Client: What is the target?

Consultant: A ferritin-like domain-containing protein from Bacillales. The site spans a helical surface rich in charged side chains, plus neighboring loops.

Client: Here is the target sequence: MALVGELTAIRFYRRLMDMAPNAEHREQIEHAYKDEHKHYRMFAHLYFRLTGRRPDVQPMTVTFATYEEGLKKAFYDEVEAAELYRDTQLLTRSQTIRDIFYEAMTDEMEHAARFSFIYHQL

And the starting antibody Fv: VH: QVQLQQSGAELAKPGASVNLSCKASGYTFTEYNIHWVKQRPGQGLEWIGYIFPADGSTSYNQQFKDKATLTADKSSSTAYMQLSRLTYEDSSVYYCARRDANSIDFDYYFDVWGTGTTVTVSS VL: DVLMTQIPLSLPVSLGDQASISCRSSQNLTKGSVLKELEWYLQKPGQSPKLLIYKISDRFSGVPDRFSGSGSGTDFTLKISRVEAEDLGVYYCFQARHKPRTFGSGTKLEIK

Backbone model:
């Protein structure tokens, strides 16, 4: 689930960057875009350590009619992801896994703040 | 084989409208943006805008927002550009080109171009 | 709008020569971004443009290694180490960093 979400977010945020009205919006979205690549690598590495196989997942296409709608959806997706990663962290005693999900959770909270900030400029 | 097939030449009078088509084949139409580019005779290239066929969302060069309207028909894998209120300055070759909307490897470029549609505005 | 200025506008060469084409943007294309949104296209007479270089320096599939791209910030260069007849045409740089996206003024590579 997390791997599909990260690949989906990579594609989604690339589109939002292309539609951004100014450099500030684009730069804020790009920060999240870079972090989603980081998260995918972290989770793919963990998946390989746990299963011995590379992940074979397909991202979903996110649809939205306008930049404003897309940005709002991105905000909600980040809040939901942060909750998912927090809950996942709380289910394990492995410090390695907890550290991975803590980093991802706090990044998703940061992204929600960035998206909320630029949304209110519209 | 990936192709963008553009409609044939258009001859129109000033003030009229024309509808240009760009039919995609050989790939999943909803996974790529379709961009449109104008080239006046003997001149350089101007970016007009694009459409994402999966949801119909568009982005326009501000200079063309009152001139061009982009649409897409998923069932026929065809993108359209309507040029309205034609003037002599709209006489050009118009290209469509695809640009990946779904790459995760930072590989964003125009890899396939249509052959162009010549629009001639003459009284 | 970001102005993309190419120098020279016309570049006469003999086959086998090295050619160098400059592209200068009116705004920075690389600061604060990982995407390197500068590309080079070749348009041969009567044809649609074809991709040569993306991400400033990456050659597109099938493009010979005599083509190389470089640069950062506002200054970018396309080099052809040994010009062949098939390389003749008009070269355009293209930026996708800023809206609207813009092409360079063009450089015609032609035989002396």
């Amino acid at each position: 689930m997390a791997l599909v979400g990260e690949l989906t977010a990579i594609r989604f945020y690339r589109r939002l960057m292309d539609m951004a009205p100014n450099a500030e919006h684009r730069e804020q979205i790009e920060h999240a875009y870079k972090d989603e690549h980081k998260h995918y690598r972290m989770f793919a590495h963990l998946y390989f350590r746990l299963t011995g196989r590379r992940p074979d997942v397909q991202p979903m296409t996110v649809t939205f009619a306008t930049y404003e709608e897309g940005l709002k959806k991105a905000f909600y997706d980040e809040v939901e992801a942060a909750e998912l990663y927090r809950d996942t962290q709380l289910l394990t005693r492995s410090q390695t896994i907890r550290d991975i999900f803590y980093e991802a959770m706090t990044d998703e909270m940061e992204h929600a703040a960035r998206f909320s900030f630029i949304y209110h400029q519209l | 084989q990936v192709q963008l097939q553009q409609s044939g030449a258009e001859l129109a009078k000033p003030g009229a409208s024309v509808n240009l088509s760009c039919k995609a084949s050989g790939y999943t139409f909803t996974e790529y943006n379709i961009h449109w580019v104008k080239q006046r005779p003997g001149q350089g290239l101007e970016w007009i805008g694009y459409i994402f066929p999966a949801d119909g969302s568009t982005s326009y060069n501000q200079q063309f927002k009152d001139k061009a309207t982009l649409t897409a028909d998923k069932s026929s894998s065809t993108a359209y550009m309507q040029l309205s209120r034609l003037t002599y300055e709209d006489s050009s070759v118009y290209y469509c080109a695809r640009r990946d909307a779904n790459s995760i490897d930072f590989d964003y470029y125009f890899d396939v171009w249509g052959t162009g549609t010549t629009v001639t505005v003459s009284s | 709008d970001v102005l993309m200025t190419q120098i020279p506008l016309s570049l006469p060469v003999s086959l086998g020569d090295q050619a160098s084409i400059s592209c200068r943007s009116s705004q920075n294309l690389t600061k604060g971004s990982v995407l390197k949104e500068l590309e080079w296209y070749l348009q041969k007479p009567g044809q649609s443009p074809k991709l040569l270089i993306y991400k400033i320096s990456d050659r597109f599939s099938g493009v010979p290694d005599r083509f190389s791209g470089s640069g950062s910030g506002t200054d970018f260069t396309l080099k052809i180490s040994r010009v062949e007849a098939e390389d003749l045409g008009v070269y355009y740089c293209f930026q996708a960093r800023h809206k609207p996206r813009t092409f360079g003024s063009g450089t015609k590579l032609e035989i002396k």

Consultant: Numbering runs sequentially along each chain. Every structure and outcome here is computed, and none comes from an assay.

Client: What about glutamine in place of heavy-chain Ala101, with arginine in place of light-chain Ser33?

Consultant: That is a far poorer predicted binder. Ala101 only grazes target Arg11 and Arg15, while Ser33 hydrogen-bonds to target Glu30. The new design has no reliable pose, so crowding by either larger side chain is only a guess.

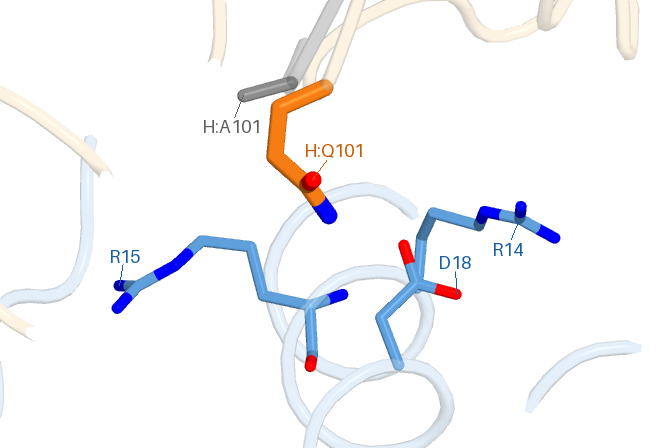
Glutamine in place of heavy-chain Ala101 near target Arg14, Arg15 and Asp18, with old side chains gray, new ones orange and target residues blue. Throughout, dashed lines are the polar contacts of just the one model drawn; the text goes by what most predictions agree on, which may be fewer bonds.

Client: And glutamate in place of heavy-chain Asn102, with leucine in place of light-chain Arg97?

Consultant: The pair is predicted to boost binding and becomes the baseline. Asn102 hydrogen-bonds to target Arg11; glutamate makes a salt bridge there, lies against Arg15 and hydrogen-bonds to Thr61. Leucine gives up a salt bridge to target Glu27 but replaces a like-charge encounter with Arg26 by packing and a backbone hydrogen bond. Better charge matching at either position could explain the gain.

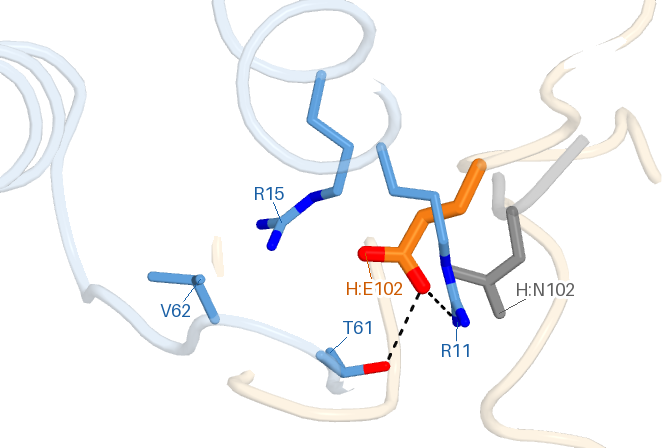
Glutamate in place of heavy-chain Asn102, with target Arg11, Arg15, Thr61 and Val62.

Client: Isoleucine in place of heavy-chain Phe106?

Consultant: This is a better predicted binder, and the new baseline. Phenylalanine rests against target Tyr33 and His37, whereas isoleucine makes no lasting contact. The ring seems dispensable, but the contacts don't explain the improvement.

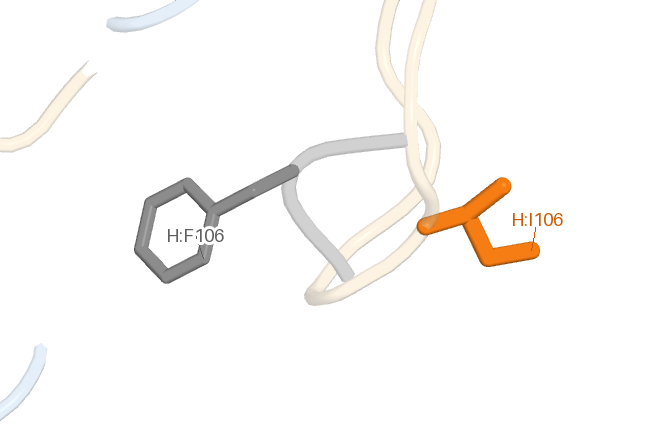
Isoleucine in place of heavy-chain Phe106, with the old binder overlaid on the new pose.

Client: Tyrosine in place of heavy-chain Asp107, and phenylalanine in place of heavy-chain Tyr108?

Consultant: Together they are predicted to diminish binding sharply. In the baseline, Asp107 has no persistent target contact and Tyr108 leans on target Arg14. With no dependable new pose, neither swap can be singled out.

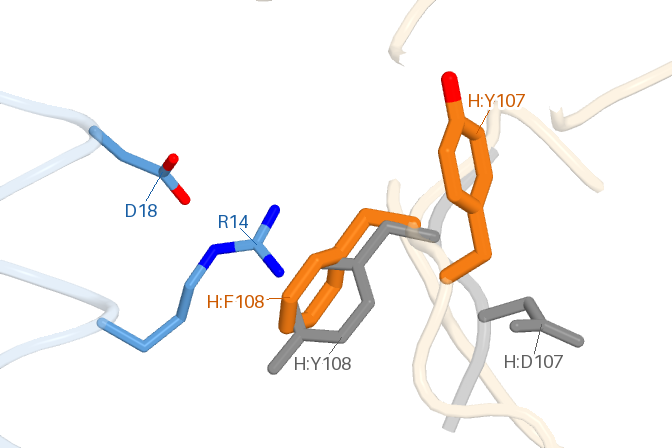
Tyrosine in place of heavy-chain Asp107 and phenylalanine in place of Tyr108, overlaid on the earlier pose near target Arg14 and Asp18.

Client: Alanine in place of heavy-chain Ser59, and valine in place of heavy-chain Ala101?

Consultant: The result is a much poorer predicted binder. Position 59 loses its faint contact with target Asp18 and Met19, and valine brushes Arg11 instead of Arg14, Arg15 and Asp18. Heavy-chain Glu102 stops packing against target Arg15 and Thr61, suggesting a displaced loop despite new contacts elsewhere.

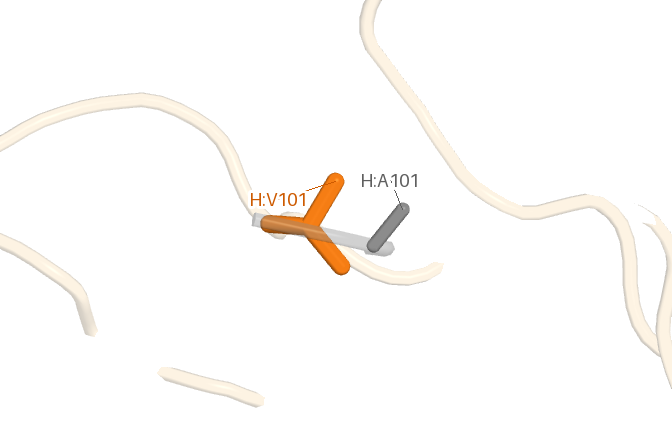
Valine in place of heavy-chain Ala101.

Client: Proline in place of heavy-chain Asp55, with phenylalanine in place of heavy-chain Tyr108?

Consultant: These swaps are predicted to diminish binding greatly. Asp55 forms a salt bridge with target Arg15 and a hydrogen bond to the Phe64 backbone, which proline's side chain cannot supply. Phenylalanine keeps a ring that might meet target Arg14, but no trustworthy pose emerges to settle the cause.

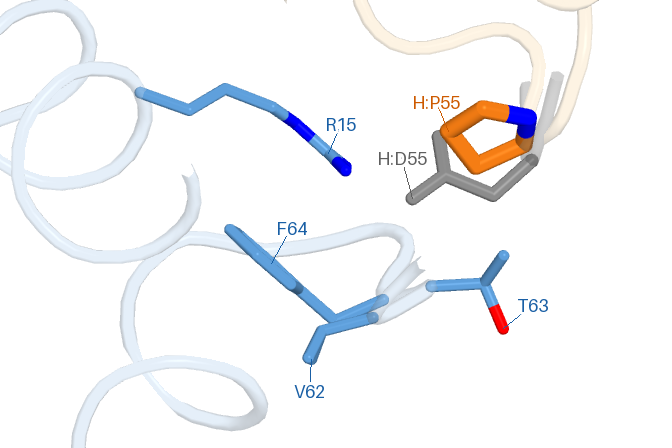
Proline in place of heavy-chain Asp55, with target Arg15, Val62, Thr63 and Phe64.

Client: Serine in place of heavy-chain Asp55, with leucine in place of light-chain Lys99?

Consultant: That makes a poorer predicted binder. Serine trades the salt bridge with target Arg15 for a hydrogen bond and loses Phe64. Leucine, like lysine, only skims target Met19, Ala20 and Pro21. The missing carboxylate is the likelier cause, though it isn't isolated.

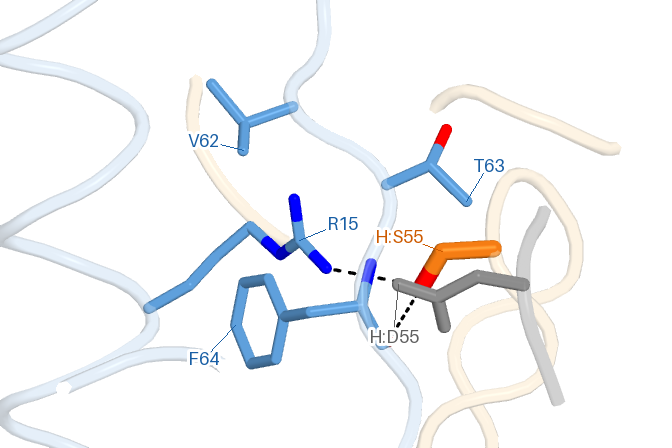
Serine in place of heavy-chain Asp55, with target Arg15, Val62, Thr63 and Phe64.

Client: Aspartate in place of heavy-chain Phe52?

Consultant: This swap alone is predicted to diminish binding severely. The ring lies against target Arg15 and Thr61, and aspartate yields no convincing pose. Apparently a nearby negative charge cannot replace a broad surface for that arginine to rest on.

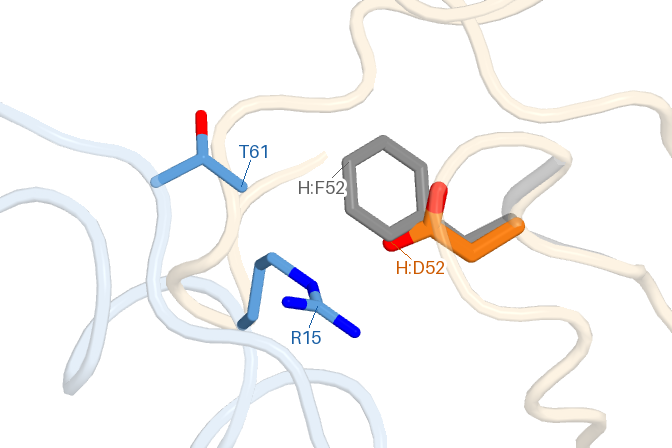
Aspartate in place of heavy-chain Phe52, overlaid on the earlier pose beside target Arg15 and Thr61.

Client: Tyrosine in place of heavy-chain Asp107, by itself?

Consultant: It gives a far poorer predicted binder. Neither residue touches the target consistently, yet heavy-chain Glu102 loses its packing against target Arg11 and Arg15 and its hydrogen bond to Thr61. The effect may travel through this loop's shape.

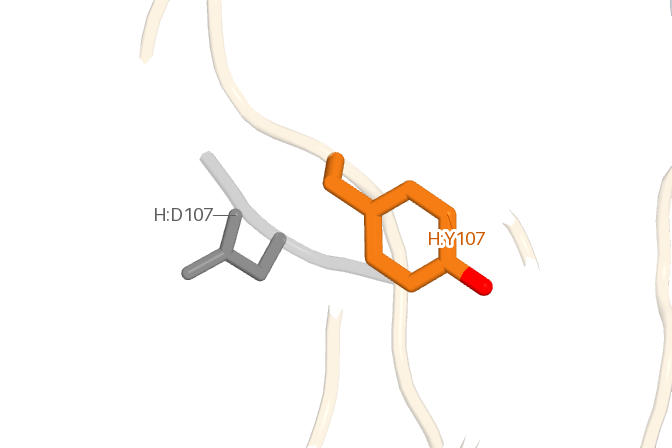
Tyrosine in place of heavy-chain Asp107.

Client: Methionine in place of heavy-chain Ser57, and glutamine in place of heavy-chain Glu102?

Consultant: The combination is predicted to diminish binding steeply. Methionine spreads over target Met19, Phe64, Ala65 and Thr66 but lacks serine's hydrogen bond to Arg15. Glutamine hydrogen-bonds to target Arg11 and Thr61, without glutamate's salt bridge. The extra packing seemingly cannot repay these polar losses.

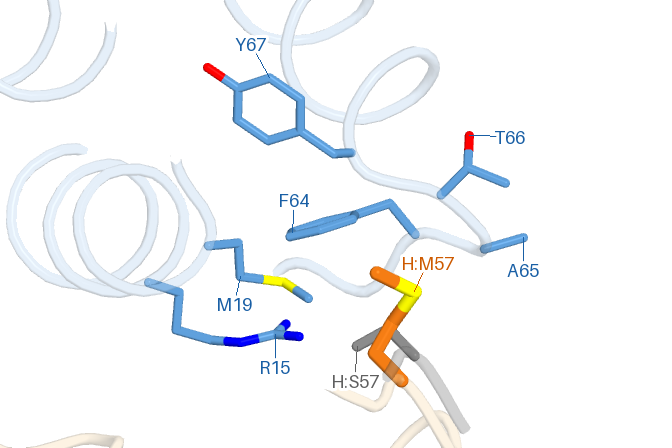
Methionine in place of heavy-chain Ser57, with target Arg15, Met19, Phe64, Ala65, Thr66 and Tyr67.

Client: Asparagine in place of heavy-chain Ile106, with tyrosine in place of heavy-chain Asp107?

Consultant: Here the design is a better predicted binder, and both swaps join the baseline. Neither position holds a target contact before or after, so contacts offer no explanation. Tyr107 fares badly beside isoleucine but works beside asparagine, perhaps because the neighbors shape the loop jointly.

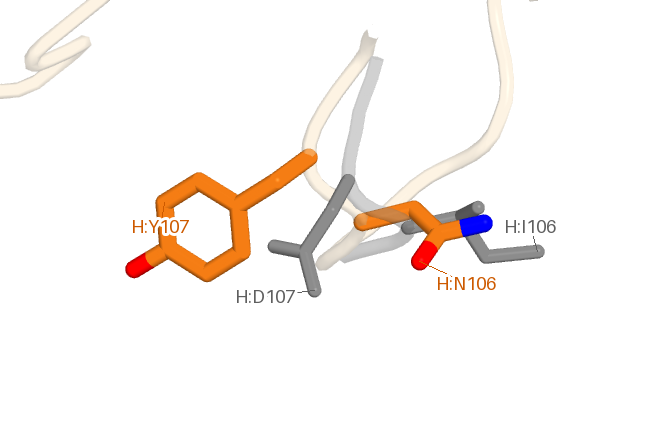
Asparagine in place of heavy-chain Ile106 and tyrosine in place of Asp107.

Client: Glutamine in place of light-chain Glu37?

Consultant: The swap is predicted to diminish binding. It removes a like-charge encounter with target Asp18, but reduces the salt bridge with Arg14 to a hydrogen bond, and light-chain Leu35 slips off that arginine. The bridge appears to outweigh the repulsion.

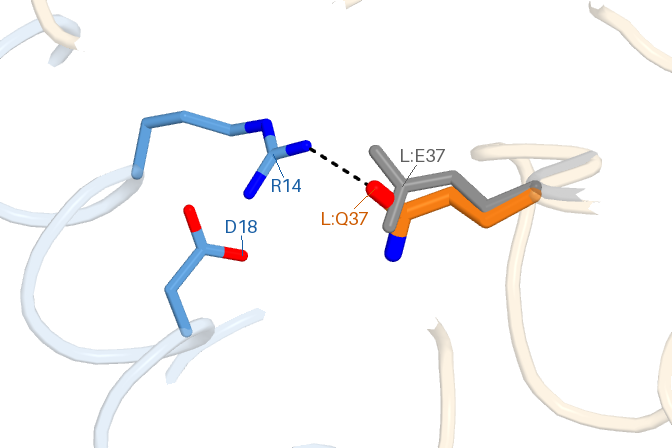
Glutamine in place of light-chain Glu37, with target Arg14 and Asp18.

Client: Valine in place of heavy-chain Tyr108, with threonine in place of light-chain Lys99?

Consultant: That is a much poorer predicted binder. Valine hardly reaches target Arg14, where tyrosine packs. Position 99 stays marginal, now grazing target Asp18 and Ala20. Losing the ring is a plausible cause, though both swaps may contribute.

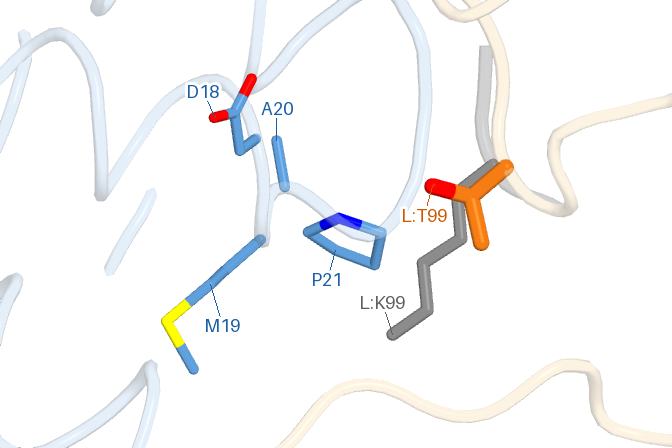
Threonine in place of light-chain Lys99, with target Asp18, Met19, Ala20 and Pro21.

Client: Alanine in place of heavy-chain Glu102, with valine in place of light-chain Leu97?

Consultant: The design is a poorer predicted binder. Alanine offers only a backbone hydrogen bond to target Arg11, losing the salt bridge and the contacts with Arg15 and Thr61. Valine still packs against target Arg26, so suspicion falls mainly on the lost glutamate.

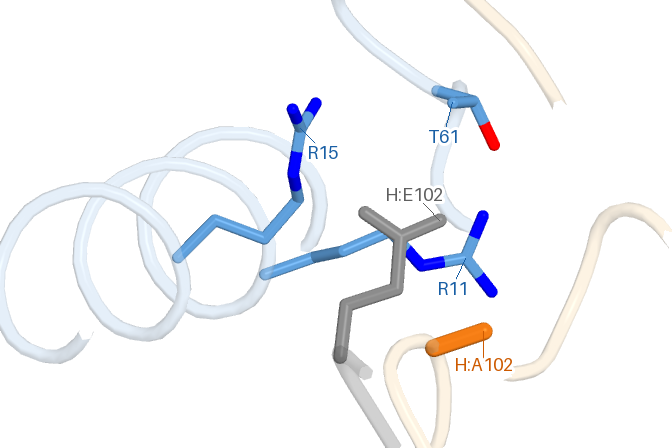
Alanine in place of heavy-chain Glu102, with target Arg11, Arg15 and Thr61.

Client: Which design is best overall?

Consultant: The baseline carrying heavy-chain Glu102, Asn106 and Tyr107 and light-chain Leu97. It is a far better predicted binder than the start, with a confidently modelled interface.

Its sequence is: VH: QVQLQQSGAELAKPGASVNLSCKASGYTFTEYNIHWVKQRPGQGLEWIGYIFPADGSTSYNQQFKDKATLTADKSSSTAYMQLSRLTYEDSSVYYCARRDAESIDNYYYFDVWGTGTTVTVSS VL: DVLMTQIPLSLPVSLGDQASISCRSSQNLTKGSVLKELEWYLQKPGQSPKLLIYKISDRFSGVPDRFSGSGSGTDFTLKISRVEAEDLGVYYCFQALHKPRTFGSGTKLEIK

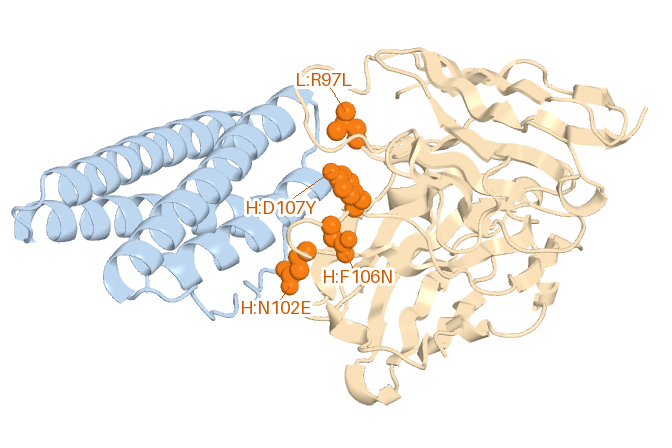
The final complex, target pale blue and binder pale orange, with changed side chains as orange spheres.

Client: So what does this target want?

Consultant: The predictions favor carboxylates facing its arginines: heavy-chain Glu102 at Arg11, heavy-chain Asp55 at Arg15 and light-chain Glu37 at Arg14. They also favor heavy-chain rings, Phe52 against target Arg15 and Tyr108 against Arg14, and uncharged light-chain Leu97 beside target Arg26. Of these, only Phe52 and Glu37 are swapped alone.

Supporting contacts include heavy-chain Ser57 hydrogen-bonding to target Arg15, heavy-chain Ile104 against target Leu7 and Ile10, light-chain Ser33 at target Glu30, and light-chain Arg101 paired with target Asp18.

The predictions argue against neutralizing those carboxylates or removing those rings and, more tentatively, against enlarging heavy-chain Ala101. Heavy-chain positions 106 and 107 are best judged as a pair, even though neither holds a target contact in the best design.